Interviewer: The target is a helix-turn-helix transcriptional regulator from Pasteurella multocida: MSYQEIAIQNTATLMRKQNISQNNLAKKMGVSKSTFSLFMNNKTTPRIDFFERLSIALNTPLDQLFICKNFDTQAFNEYIHTLPSSETKNTIILELTPEQVSLVKQALLPR

The starting minibinder has 91 residues: DDDDKAPRITINIEVFSGGRITKLNATILRRKDGEVNIVISVDGNTILEVTLTARLSEIPGIVRSVLPILFDLIPDDASARLEITQEELDD

Predicted structure:
């Protein structure tokens, strides 16, 4: 998942929490509806000032837009099944919120 | 030769709770003869050490057994940084 895909996902989550439409958010940011829609559909490569405007409009620190907050338990389980699948060194790093820790605990429960 | 690999899998968890950091570690080391050593520690103090025989194909199952032991040590209100490293050892 790219940093832009993470930002799109976090934007959608924040819009739902704040009950703000795409049209109204684009207006707050000073961008056209079509420009914002293309961003949300991952059809553009915006410059950093777009993300700065987005962070301000959502009242969210810029760095928080790029932190993956969705934990994909299926992808995690798939990674575990690849171990040890390579003769080269492999490292993954996951930053987990308390909610994500709880999701991992649930994913690790025996069936 | 079946199972002539000697992987080392290291799981590190930094637990952030109440302004403190607790370090959880698990090391799963398989030798080419099939012996697997599993060590789990908290802040450098070993709390569990197990030795068993396992084929390479059984390593994912061992990892899935170790992860719950580590995660059960994480308080419900804590955040964590999880790092999993895999490497093949030449011996």
């Amino acid at each position: 998942m790219s940093y832009q895909e993470i930002a799109i996902q976090n934007t959608a989550t924040l819009m739902r929490k704040q009950n703000i439409s795409q049209n109204n958010l684009a207006k707050k940011m000073g961008v056209s509806k079509s420009t914002f829609s293309l961003f949300m559909n991952n059809k553009t490569t915006p410059r950093i000032d777009f993300f700065e405007r987005l962070s301000i409009a959502l009242n969210t620190p810029l760095d928080q837009l790029f932190i993956c907050k969705n934990f994909d338990t299926q992808a995690f389980n798939e990674y575990i099944h690849t171990l040890p699948s390579s003769e080269t060194k492999n490292t993954i790093i996951l930053e987990l919120t308390p909610e994500q820790v709880s999701l991992v605990k649930q994913a690790l429960l025996p069936r | 030769d079946d199972d002539d690999k000697a992987p080392r899998i290291t799981i590190n968890i930094e637990v952030f709770s109440g302004g403190r950091i607790t370090k959880l570690n698990a090391t799963i080391l398989r030798r080419k003869d099939g012996e697997v050593n599993i060590v789990i520690s908290v802040d450098g103090n070993t709390i569990l050490e197990v030795t068993l025989t396992a084929r390479l194909s059984e390593i994912p199952g061992i990892v899935r057994s170790v992860l719950p032991i580590l995660f059960d040590l994480i308080p419900d209100d804590a955040s964590a940084r999880l790092e999993i490293t895999q490497e093949e050892l030449d011996d």

Where do they meet?

Designer: Binder strand 5 pairs backbone to backbone with the target strand running from N90 to L96. Binder helix 1 lies against target I80, L83 and P84, and reaches V101, V104, K105 and L108. All structures and outcomes here come from computation, with nothing measured at the bench. Each candidate is built on and compared with the reference, the best design so far.

Interviewer: What does the replacement I74V do?

Designer: It gives a predicted gain and becomes the reference. The smaller valine keeps this loop position's contact with target V101 and its backbone hydrogen bond to target K105. Elsewhere, binder Q86 now touches target S85, but the contacts offer no clear explanation.

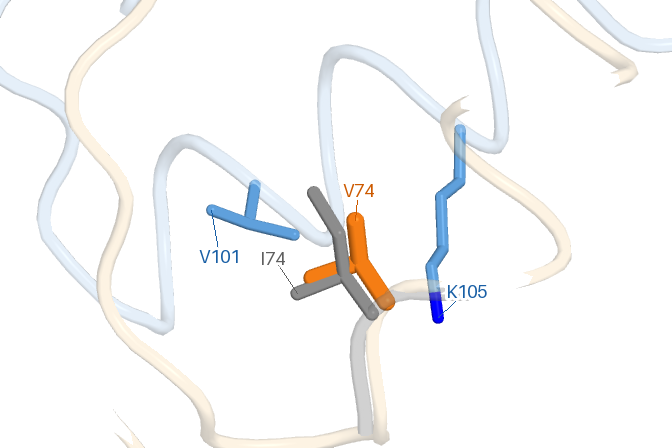
I74V beside target V101 and K105, with the old side chain gray, the new one orange and target residues blue. Here and below, any dashes link polar atoms that lie close in one sampled model; the text counts only contacts that most of the models share.

Interviewer: How about P7F+L56V+Q86F+E88P?

Designer: This candidate is more likely to bind, by the model, and all four replacements carry forward. Binder F7 and V56 still meet target P84. On strand 5, F86 gives up glutamine's hydrogen bonds to target S85 and rests against target L83, P84 and S86. Binder P88 trades a backbone hydrogen bond to target T88 for packing there and on K89, while binder K5 gains hydrogen bonds to the target backbone. Aromatic rings plausibly suit the nonpolar L83 and P84 patch, though no single replacement can take the credit.

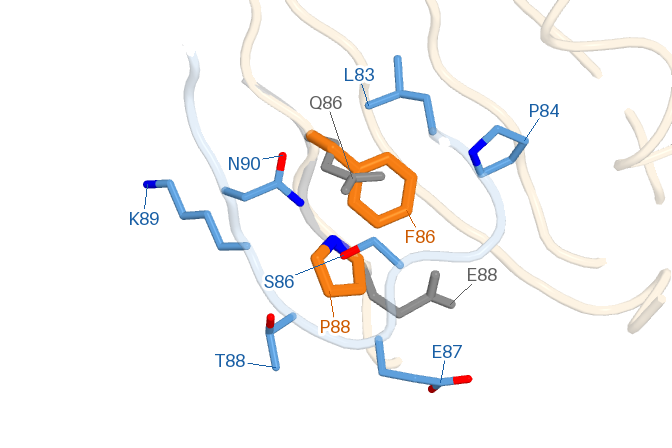
Q86F and E88P with target L83, P84 and S86 through N90.

Interviewer: And F71M+V74A+R81Q+L82A?

Designer: A large predicted loss, with no reliable docked arrangement. In the reference, binder F71 sits against target L96, V104, K105 and L108, V74 against V101, and L82 against F76 and L94. Binder R81 forms a salt bridge with target E95. Removing so much hydrophobic bulk may undermine the interface, but the four effects cannot be separated.

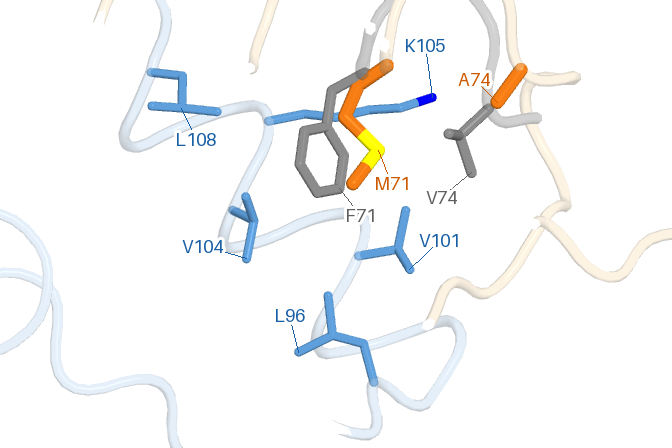
F71M and V74A, laid onto the earlier design's pose, near target L96, V101, V104, K105 and L108.

Interviewer: What happens with T53R?

Designer: The prediction is essentially unchanged, so the reference stays. Neither threonine nor arginine at this strand 4 position makes lasting contact with the target.

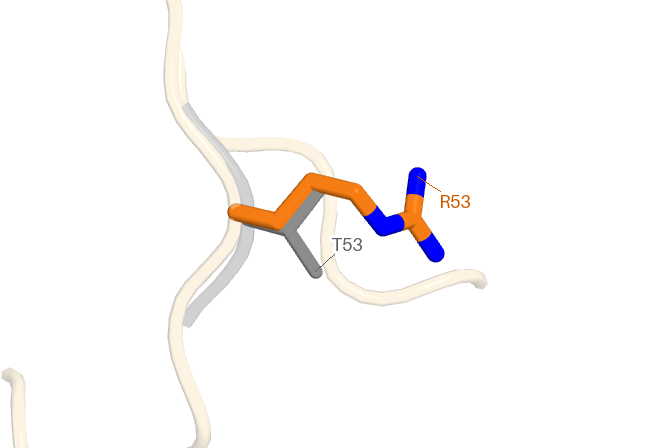
T53R, with no target residue close enough to draw.

Interviewer: What about R81V?

Designer: It comes out about level in the model and is not kept. Arginine lies along target I93 and pairs with E95, whereas valine only grazes that strand. Binder V74 also slips off target V101. The salt bridge appears dispensable, perhaps because water competes for such charges.

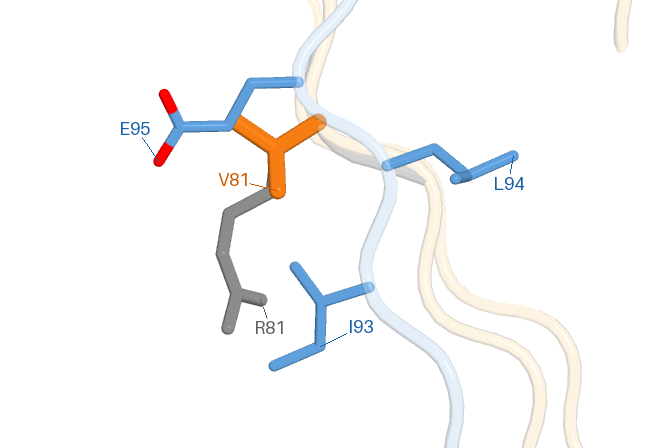
R81V alongside target I93, L94 and E95.

Interviewer: How does F7H fare?

Designer: By the model, it is far less likely to bind. Phenylalanine on strand 1 covers target P84, but histidine finds no stable contact. Binder K5 loses its hydrogen bonds to the target backbone, and binder I9 leaves target L83. A smaller, more polar ring seems a poor partner for proline's hydrocarbon surface.

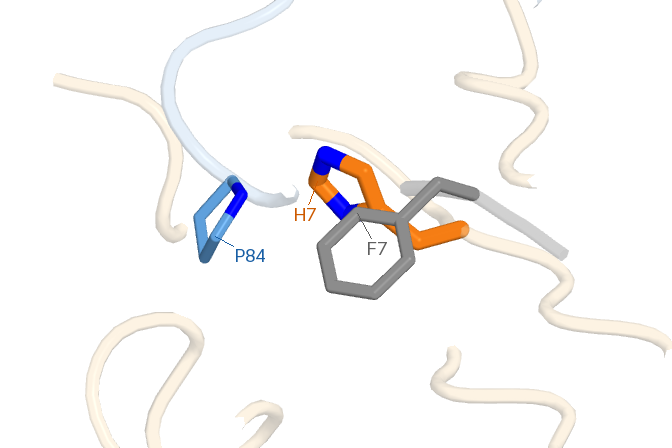
F7H near target P84.

Interviewer: What comes of I84F?

Designer: The predicted loss is large. Isoleucine on strand 5 fits among target F76, Y79 and I92. Phenylalanine keeps the latter two and the backbone pairing, but swaps F76 for target L83. Binder L82 also leaves target F76, and binder R64 loses its hydrogen bond to target N77. The bulkier ring may displace its neighbors.

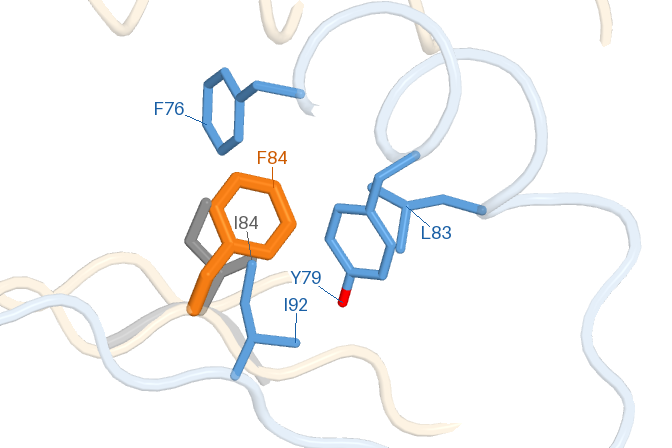
I84F among target F76, Y79, L83 and I92.

Interviewer: And L82H?

Designer: Binding becomes much less likely in the model, which cannot place the binder with confidence. Leucine on strand 5 packs against target F76 and L94 while its backbone pairs with L94. A polar ring is probably costly to bury there.

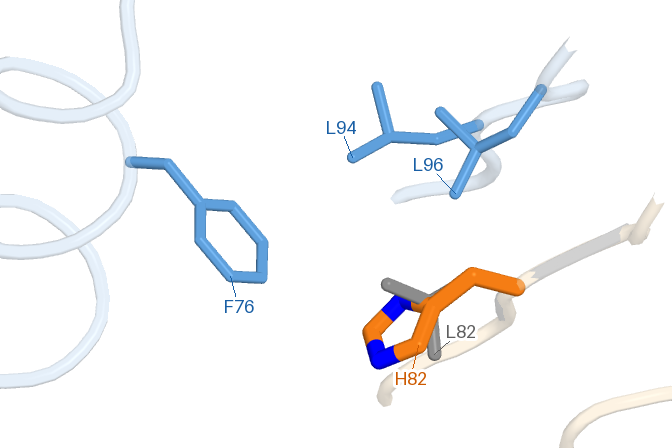
L82H with target F76, L94 and L96.

Interviewer: What does L82N give?

Designer: Another large predicted loss, again without a dependable pose. Asparagine is near leucine in size, but its amide needs hydrogen-bond partners that the side chains of target F76 and L94 cannot supply. That suggests size alone is insufficient.

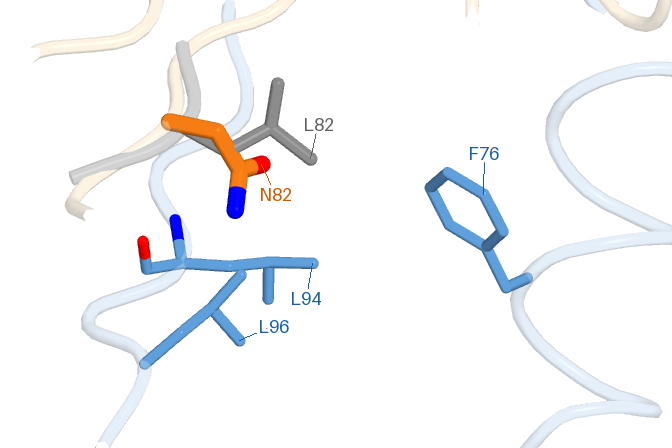
L82N, laid onto the earlier design's pose, near target F76, L94 and L96.

Interviewer: How about E83P?

Designer: That candidate is far less likely to bind, by the model. Glutamate lies across target T91 and I93, while proline merely brushes I92 and I93. Binder R64, V74 and L82 lose contacts too. Proline lacks a backbone NH and restricts the chain's angles, so it probably distorts the middle of strand 5.

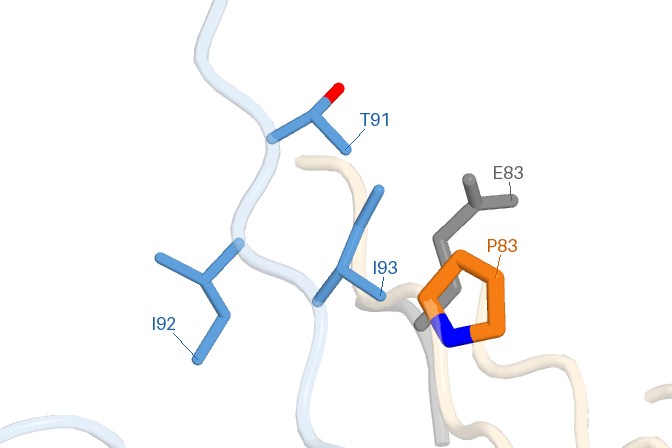
E83P opposite target T91, I92 and I93.

Interviewer: What is the result for L82I?

Designer: A predicted loss, milder than with histidine or asparagine. The backbone bond to target L94 survives, but the side chain moves from target F76 and L94 to L96, and binder V74 leaves target V101. Isoleucine branches closer to the backbone than leucine, so shape seems to matter alongside hydrophobicity.

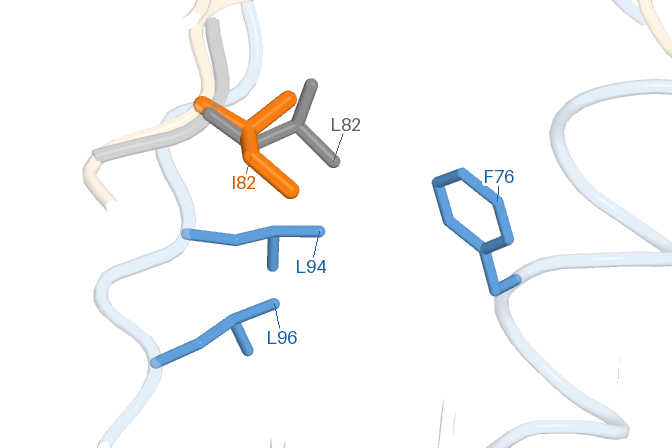
L82I beside target F76, L94 and L96.

Interviewer: And I84H?

Designer: The model predicts a steep loss. Histidine keeps target Y79 and the backbone bond to I92, but no longer packs against F76 or I92. Binder F7 and I59 come away from target P84, and the hydrogen bond from binder R64 to target N77 disappears. With both rings faring poorly, this pocket appears to prefer isoleucine's aliphatic shape.

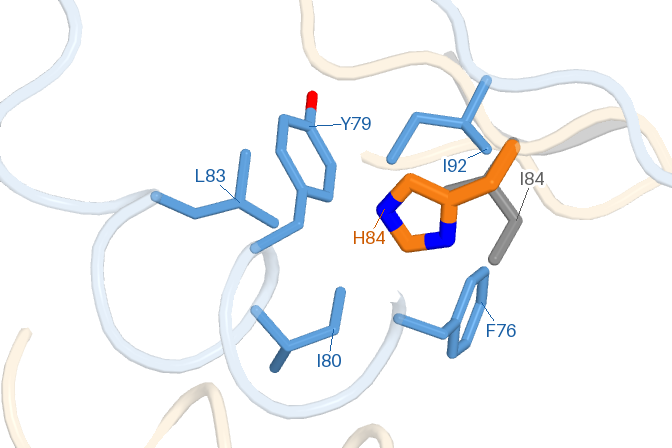
I84H among target F76, Y79, I80, L83 and I92.

Interviewer: What about K5R?

Designer: There is no appreciable predicted change, and lysine stays. From this binder loop, either positive side chain donates hydrogen bonds to the backbone of target P84 and S86.

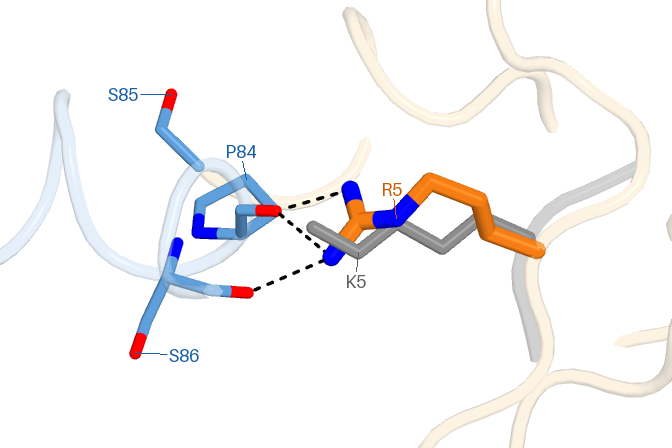
K5R near target P84, S85 and S86.

Interviewer: How does P60A+F71H+L82M+E87L do?

Designer: It is much less likely to bind, by the model, and no trustworthy complex emerges. The replacements affect binder P60's seat on target I80, H81 and P84, binder F71's hydrophobic cluster, binder L82's pocket and binder E87's contact with target K89. Histidine among the nonpolar side chains around position 71 is one suspect, but nothing isolates it.

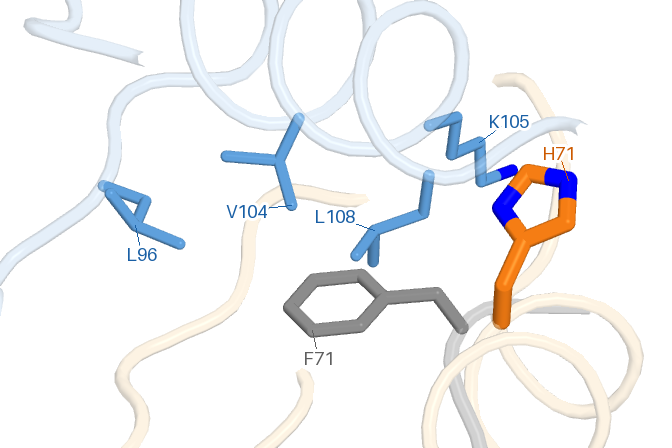
F71H, laid onto the earlier design's pose, near target L96, V104, K105 and L108.

Interviewer: And P60Q+R64V+D76Q+L82F?

Designer: Together they bring a large predicted loss. Binder Q60 hydrogen-bonds to target H81 but lacks proline's contacts with I80 and P84. Binder V64 loses the bond to target N77, and binder Q76 loses the salt bridge to target K105. Binder F82 still meets target F76 and L94. Several anchors go at once, so phenylalanine's own effect is unknown.

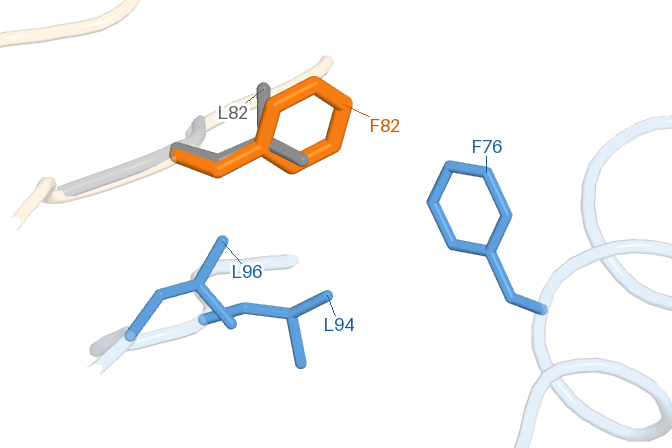
L82F with target F76, L94 and L96.

Interviewer: What does I9M do?

Designer: Predicted binding suffers badly. Methionine on strand 1 still touches target L83, yet binder F7 leaves target P84, P60 leaves target I80, and R64 loses its bond to target N77. The longer, more flexible side chain may unsettle the surrounding packing.

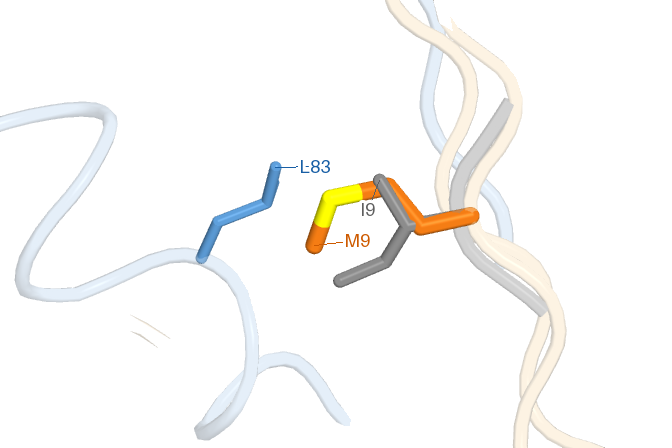
I9M next to target L83.

Interviewer: What about P68S?

Designer: The model makes it more likely to bind, and it becomes the reference. Both residues only skim target L108, and binder L67 and I84 actually lose contact with target F76, so the contacts do not explain the gain. Serine restores a backbone NH in helix 1, which might help the helix settle.

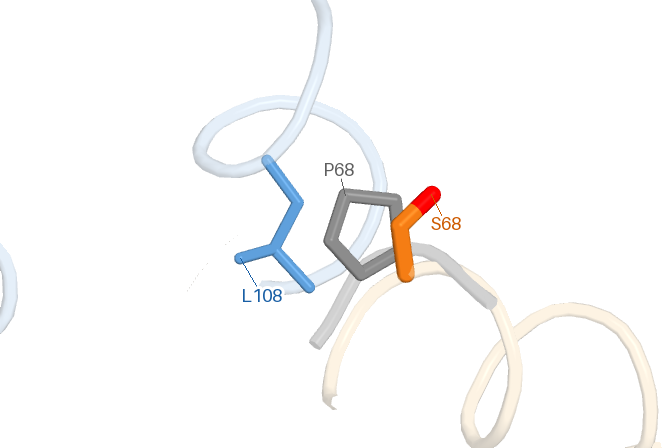
P68S near target L108.

Interviewer: And V74Y+E83Y+I84V+F86Y?

Designer: The result is a large predicted loss. Binder Y74 keeps target V101 but drops the backbone bond to K105, and binder Y83 keeps target I93 but loses T91. Binder V84 retains isoleucine's partners, while Y86 adds a hydrogen bond to the backbone of target S86. That extra bond does not rescue the combination, and no one replacement can be blamed.

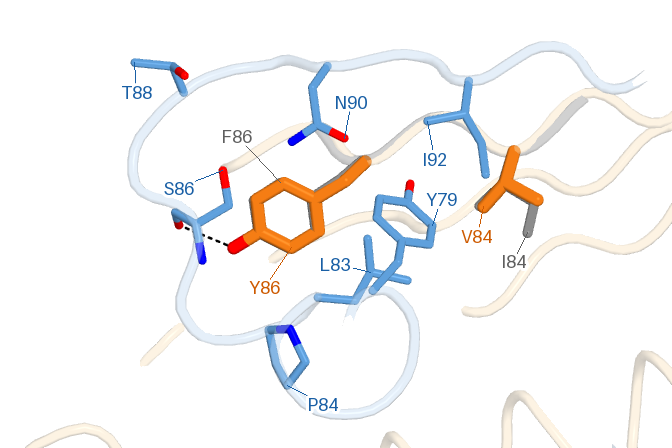
F86Y and I84V with target Y79, L83, P84, S86, T88, N90 and I92.

Interviewer: Which design comes out best overall?

Designer: The one carrying P7F+L56V+P68S+I74V+Q86F+E88P. By the model, it is far more likely to bind than the start, and its interface is predicted with confidence.

Its sequence is: DDDDKAFRITINIEVFSGGRITKLNATILRRKDGEVNIVISVDGNTILEVTLTARVSEIPGIVRSVLSILFDLVPDDASARLEITFEPLDD

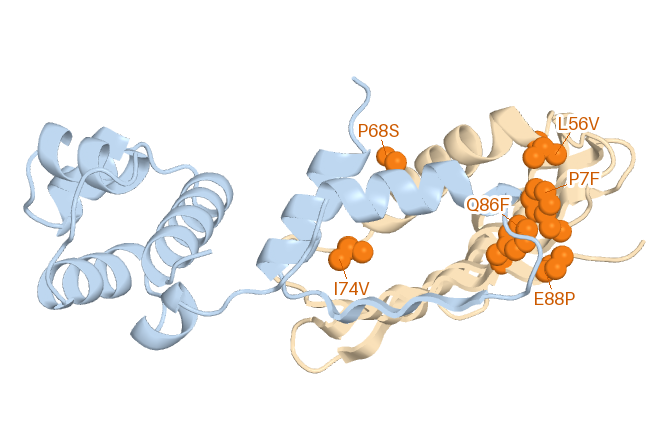
The final complex, with the target pale blue, the binder pale orange and side chains that differ from the start as orange spheres.

Interviewer: What does this target want from a binder?

Designer: The predictions favor an unbroken strand paired with target N90 to L96, flanked by well-fitted hydrophobic side chains. On the binder, that means leucine at 82 against target F76 and L94, and isoleucine at 84 against target Y79 and I92. Around target L83 and P84, they favor binder F7 and I9, with F86 as part of a successful group.

The best design also keeps binder F71 against the target helix spanning V101 to L108, R64 bonded to target N77, and D76 paired with target K105, though none of these is replaced alone. Valine suits binder position 74 and serine suits 68, while 5, 53 and 81 tolerate the single replacements tried.

The predictions argue against polar side chains at binder positions 7, 82 and 84, and against proline at 83. Even hydrophobic swaps such as I9M, L82I and I84F bring predicted losses, so the shape needs to match as well as the chemistry.